Side-chain changes in a minibinder against a Peribacillus Toprim domain protein

The target was a Toprim domain-containing protein from Peribacillus, possibly just one domain of it. Its site combined helices, strands and loops, with an acidic stretch on one side.

Target sequence: MENECSDKVLIVEGVTDKRKVTQILNEKLEIICTNGTISITRLDELVDELTDKDVYILVDADESGEKLRKKLLREMPNASHLYIDRVYRQVADAPLHHLADVLSAGKIEVKRG

Starting binder, 87 residues: QKEEKKFQKSLREIYKERKSKIKEFIKSGKSPKDAEKFRKELMDNFEKEFFEKFRREENPRERFERLRRLLERLIKKLLKRAAEANQ

This is the structural model for those sequences.
């Protein structure tokens, strides 16, 4: 049971995003931080590592976030894409209830309430 | 933006379906010779479905090749893992 839930992987931009998502998760889920510009070598490694995983992308609603999303979309067409409302611009600035709604809509278990 | 989201959803569904078929094949316990026949049939079916649904998309051959390579990696990875688990 526990090991079967490890098939989900979330890619975020930074450690602050990871910490914030971790606060509201209600399942075990690996979170990978890109930590800025991702190299072609690292991206190819991620593709190989994640080809059999249920991959989710959650990046900032700004220019740099969308550039990263486009790279990931090209190389991982199997990934599901999650979007915060553009009014918040950054995942780190989005309210926890909004992040919970975004994750829940993607079928990721979140803490209630 | 809406057109791209719809296209990406369709790609994910095709990929998910093939992942499920590969897992079912592995669960069946068939021989390595059957695995090659299965792989060929899976990839032929994928190509047919891809071009039926997406032949009018921008750069359909390039997009096909990207997803095809990803599916080949997936098949190889899952079959290798299954073979190692049986040893």

The binder's first and third helices faced the target's acidic stretch, Asp48 to Asp54, and the segment from Leu73 to Tyr83. All structures here were modelled, and every binding outcome is a prediction drawn from them. Each mutant was compared with the working design, the best one so far.

In this binder, changing Lys5 to Arg was predicted not to alter binding. Lys5, in the first helix, had rested against target Tyr83, which Arg only grazed, and binder Lys19 lost its salt bridge to target Asp54. The change was not kept.

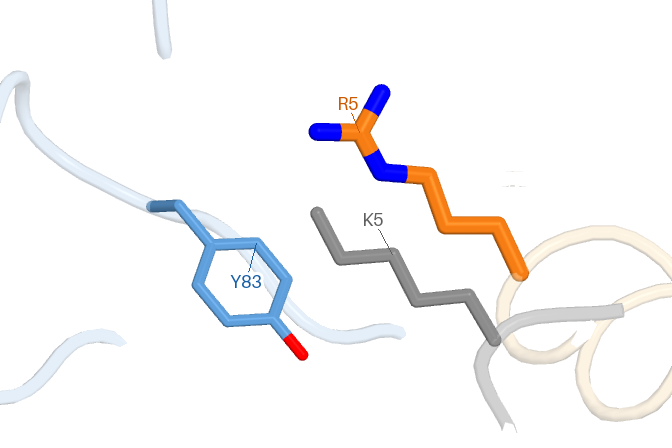
Lys5 to Arg beside Tyr83, with the old side chain gray, the new one orange and target residues blue. Here and below, any dashes link polar atoms that lie close in one sampled model; a bond that most other predictions lack is treated as absent in the text.

The thing to know about Tyr15 to Glu is that it greatly weakened the predicted interaction. This first-helix tyrosine had hydrogen-bonded to the backbone and side chain of target Thr51 while lying against Asn78. Glu gave no reliable pose, plausibly because it is shorter and brings negative charge toward an acidic stretch.

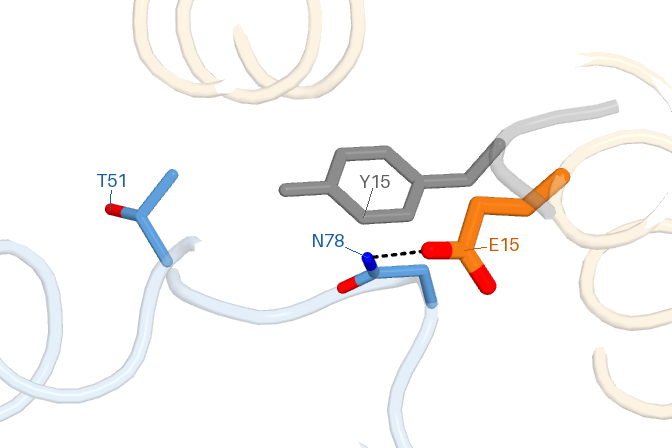
Tyr15 to Glu, with target Thr51 and Asn78.

Seemingly, the Arg12 to Glu mutant had far lower predicted affinity than the working design. Arg12, a turn earlier, had lain against target Asn78 and Ser80. The mutant could not be placed with confidence; lost reach and repulsion from nearby target Asp54 may both have mattered.

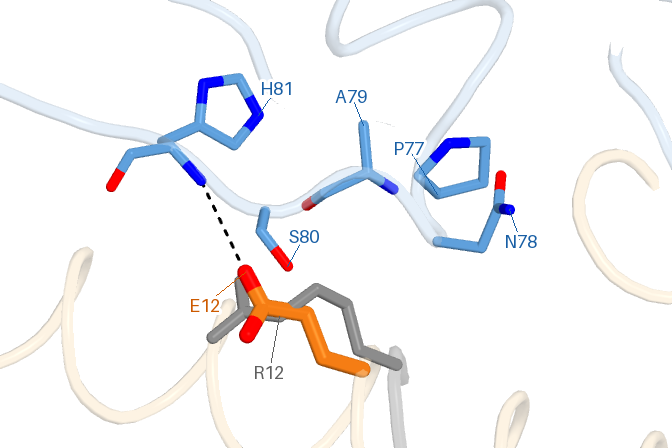
Arg12 to Glu, with target Pro77 through His81.

Leu74 to Ile in the third helix was predicted to make a much poorer binder. Leu had touched target Asp52, and no dependable pose emerged with Ile. Ile branches closer to the backbone and suits helices less well, though that contact hardly explains so large a drop.

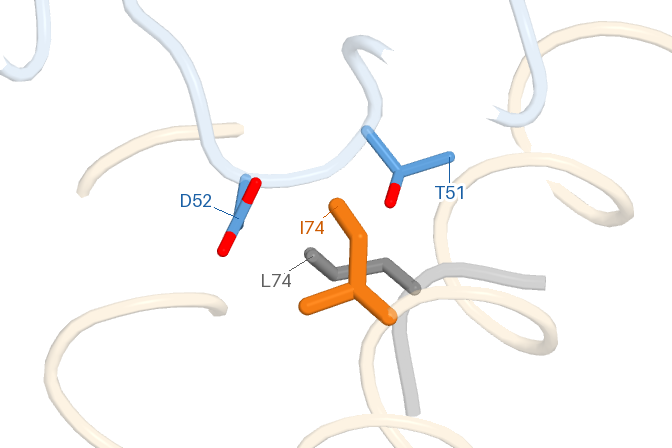
Leu74 to Ile, with target Thr51 and Asp52.

Checked in silico, Tyr15 to Leu looked like a major downgrade, with no trustworthy pose. Leu kept some hydrophobic bulk but lacked the ring that met target Asn78 and the hydroxyl that could bond to Thr51. Removing those features apparently hurt even without added charge.

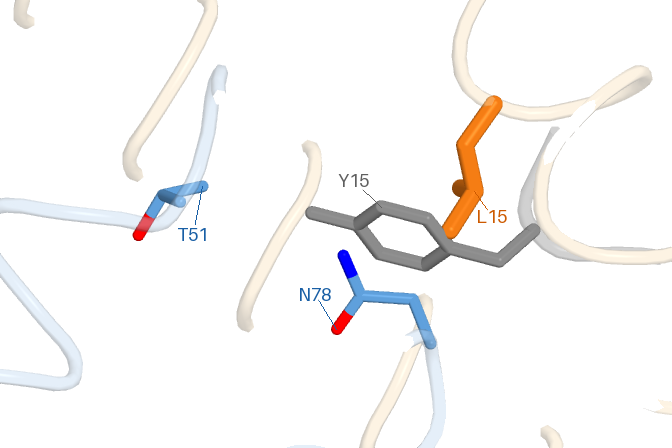
Tyr15 to Leu, with target Thr51 and Asn78.

In this binder, Leu67 to Gln sharply reduced predicted binding. Leu67 had reached from the third helix onto target Pro77, and the mutant's placement was uncertain. A polar amide is probably a poor cover for proline's nonpolar ring.

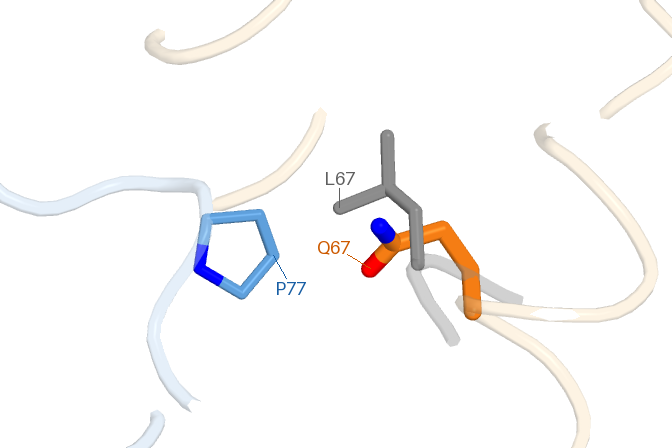
Leu67 to Gln, with target Pro77.

The thing about Glu62 to Gln together with Lys77 to Tyr is that the pair greatly weakened the modelled interaction. In the third helix, Glu62 had formed a salt bridge with target Arg74. Lys77 had formed one with target Asp52 and hydrogen-bonded to the backbone of Asp48 and Glu49. Both charges went at once and no reliable pose remained, so the blame could not be divided.

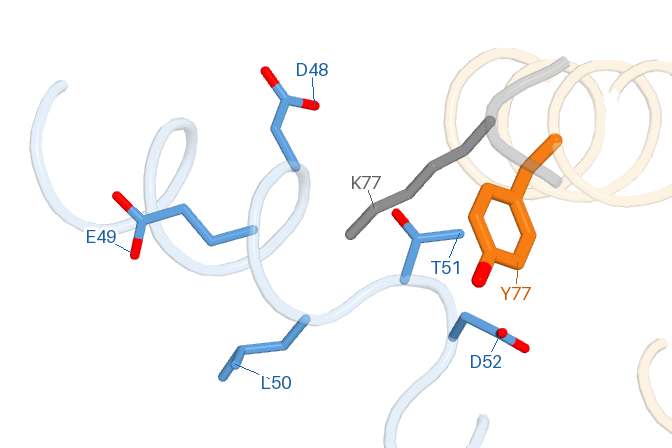
Lys77 to Tyr, with target Asp48 through Asp52.

The Arg12 to Phe mutant seemingly had higher predicted affinity. Where Arg had met target Asn78 and Ser80, Phe also reached Asp54, Tyr56 and Ala79, suggesting that a flat ring suited this patch of strands and loop. Binder Lys16 gained a salt bridge to target Asp54 and binder Gln8 a hydrogen bond to Tyr83, while binder Arg73 lost its bridge to Asp44. This became the working design.

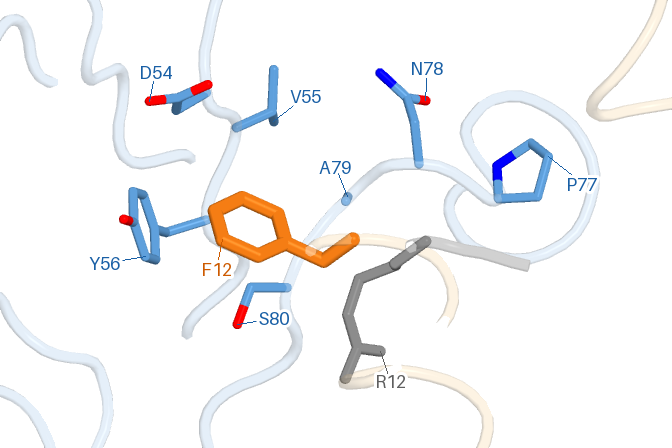
Arg12 to Phe, with target Asp54 through Tyr56 and Pro77 through Ser80.

Phe12 to Asn was likely a poorer binder than that design, going by the prediction. The small amide only brushed target Pro77 through Ser80, apparently too short to span the patch. The new bonds from binder Gln8 and Lys16 also disappeared, and Phe stayed.

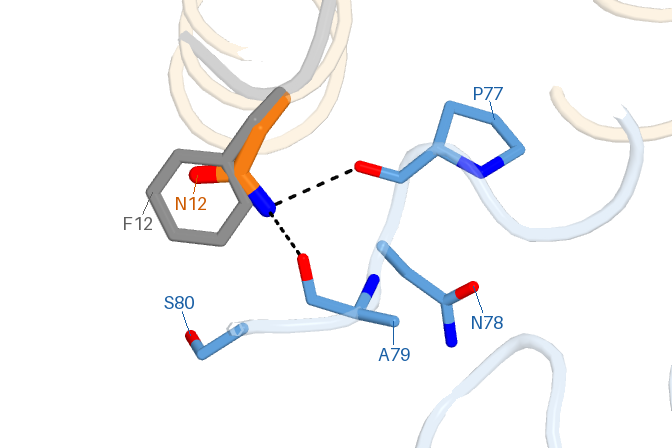
Phe12 to Asn near target Pro77 through Ser80, with the old binder laid onto the new pose.

Run in silico, Tyr15 to Gln looked like a steep downgrade and gave no convincing pose. Gln can form hydrogen bonds, but evidently could not replace Tyr against target Thr51 and Asn78. Taken with Glu and Leu, this suggested a need for the ring's size and shape, perhaps along with its hydroxyl.

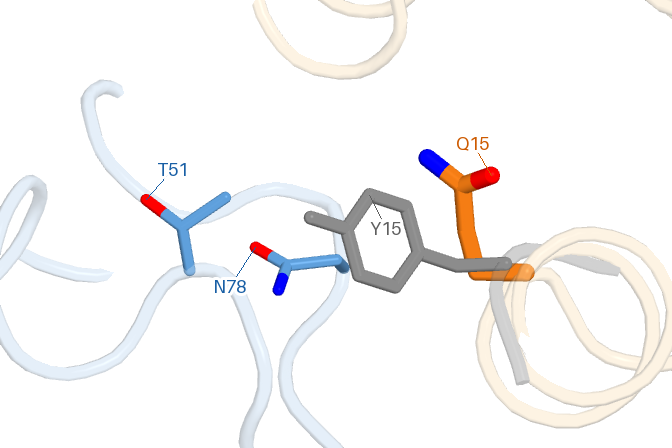
Tyr15 to Gln near target Thr51 and Asn78, with the mutant laid onto the earlier design's pose.

In this binder, Phe12 to Leu plus Leu70 to Met cut predicted binding severely. Leu12 kept target Asn78 through Ser80 but lost Asp54 and Tyr56. In the third helix, Met70 retained leucine's contacts with target Pro77 and Asn78 and added Val47 and Thr51. Losing the ring was a plausible cause, but neither change was tested alone.

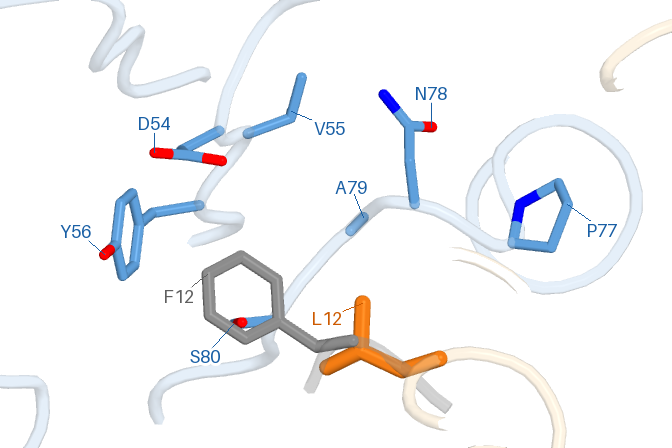
Phe12 to Leu, with target Asp54 through Tyr56 and Pro77 through Ser80.

The thing to know about Lys5 to Arg combined with Lys9 to Gln is that it strengthened the predicted interaction. Arg5 lay against target Tyr83 as Lys had. A turn along, Gln9 hydrogen-bonded to target Ser80, where Lys had found no steady partner, although binder Gln8 let go of His81 and Tyr83. Arg5 had been neutral earlier, which hints at Gln9, but Gln9 was never tested alone. Both changes entered the working design.

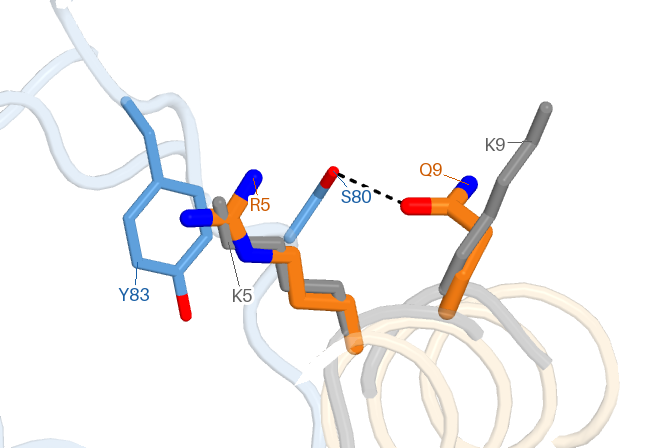
Lys5 to Arg and Lys9 to Gln, with target Ser80 and Tyr83.

Seemingly, the Lys16 to Gln mutant had lower predicted affinity. Its salt bridge from the first helix to target Asp54 became a neutral hydrogen bond, and binder Phe12 lost touch with Asn78. The carboxylate probably favored a charged partner, and Lys stayed.

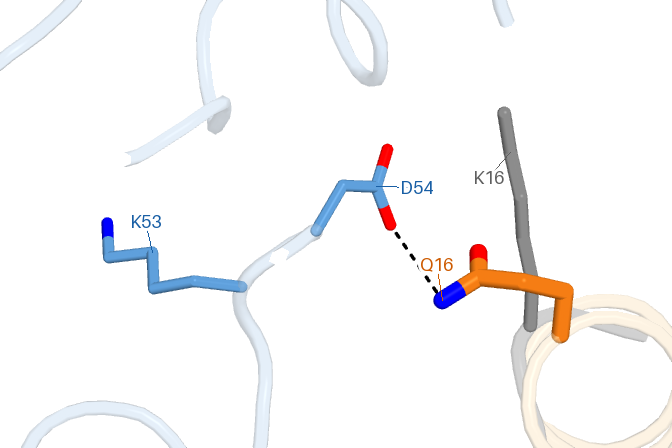
Lys16 to Gln, with target Lys53 and Asp54.

Leu42 to Phe was predicted to make a better binder than the working design. Neither side chain, in the second helix, steadily touched the target. Binder Lys19 gained a hydrogen bond to the backbone of target Lys53, while binder Tyr15 lost its bond to the Thr51 side chain. These shifts do not clearly explain the gain, though altered packing within the binder might. Phe42 was carried forward.

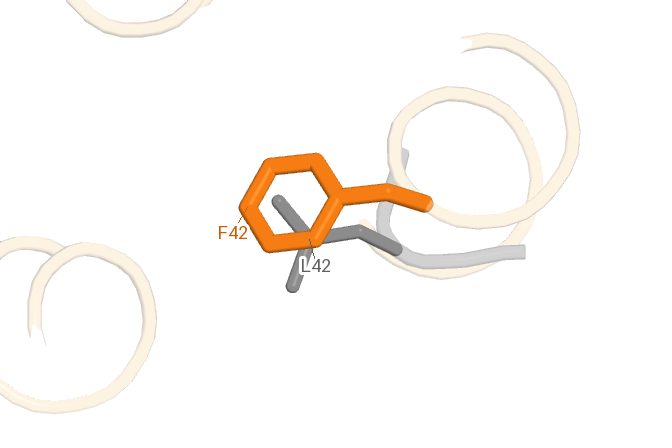
Leu42 to Phe, with no target residue close enough to be drawn.

Checked in silico, Gln8 to Asn with Lys16 to Gln looked like a downgrade. In the working design, Gln8 touched target Leu73 and His81 and hydrogen-bonded to the backbone of Pro77 and Ala79. The shorter Asn kept only Leu73, while Gln16 scarcely reached target Asp54. Since Gln16 had already hurt by itself, the cost of Asn8 remained unclear.

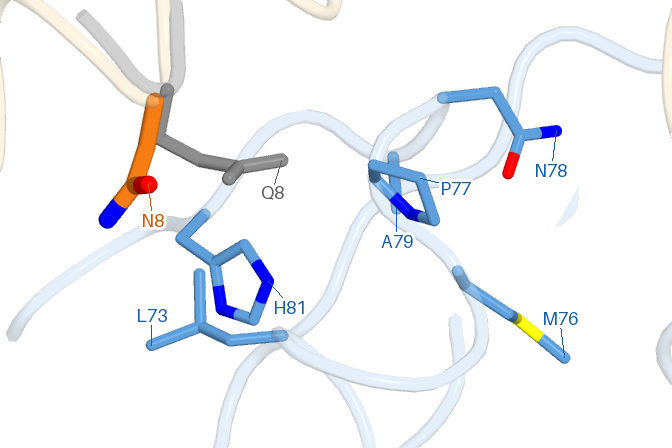
Gln8 to Asn, with target Leu73, Met76 through Ala79 and His81.

In this binder, Leu11 to Val reduced predicted binding. Leu had sat against target Pro77 from the first helix, whereas the shorter Val only skimmed Pro77 and Asn78, presumably leaving the proline less covered. Binder Lys23 also lost a salt bridge to target Asp7.

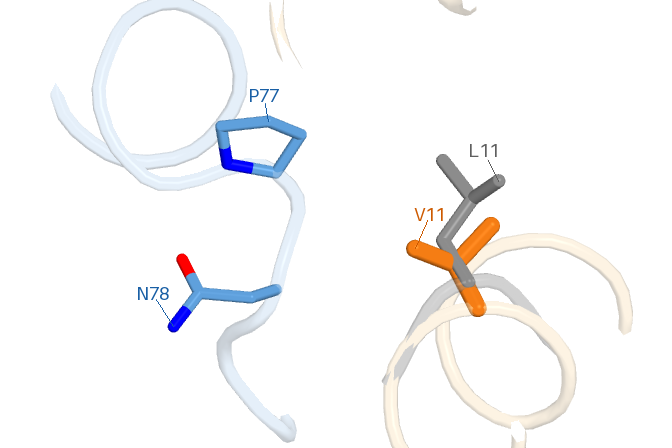
Leu11 to Val, with target Pro77 and Asn78.

The thing to know about Lys2 to Asn is that it left the predicted interaction about the same. Neither residue, at the start of the first helix, made a lasting target contact, and the change was not kept.

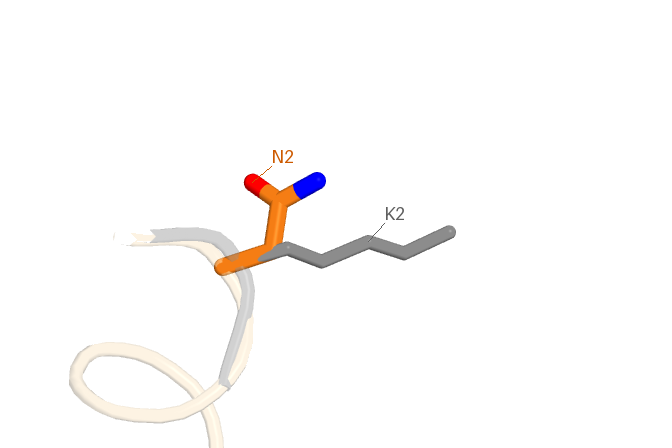
Lys2 to Asn, with no target residue close enough to be drawn.

The best design overall carried Lys5 to Arg, Lys9 to Gln, Arg12 to Phe and Leu42 to Phe. It was predicted to bind far better than the starting binder, with a confidently modelled interface.

Final sequence: QKEERKFQQSLFEIYKERKSKIKEFIKSGKSPKDAEKFRKEFMDNFEKEFFEKFRREENPRERFERLRRLLERLIKKLLKRAAEANQ

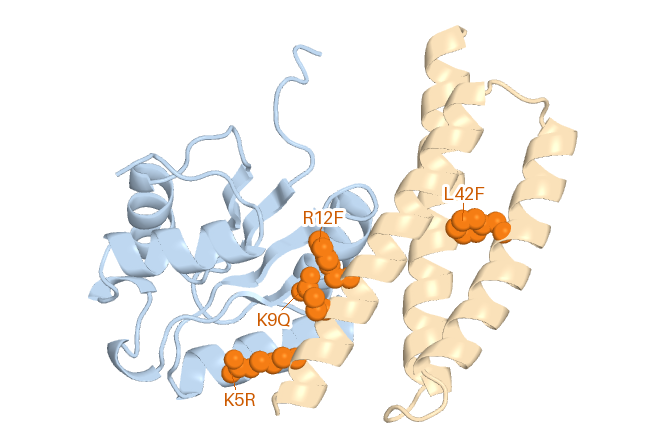
The final complex, with the target pale blue, the binder pale orange and the changed side chains as orange spheres.

For this target, the predictions favored two aromatic anchors on the binder's first helix: Phe12 across target Asp54, Tyr56 and Asn78 through Ser80, and Tyr15 against Thr51 and Asn78. They favored leucines at binder positions 11 and 67 over target Pro77, with Leu70 alongside, and Leu rather than Ile at 74. Phe42 helped from outside the interface.

Around that core, the models favored positive side chains facing the target's acidic residues. Binder Lys16 had the most direct support, while Lys19, Lys23, Arg73, Lys77 and Arg81 also formed salt bridges. Binder Gln8 and Gln9 supplied hydrogen bonds along target Pro77 through Ser80, though neither was tested separately. The changes the predictions argued against were acidic or smaller residues at the aromatic anchors, shorter or polar side chains over Pro77, and removal of the charge facing Asp54.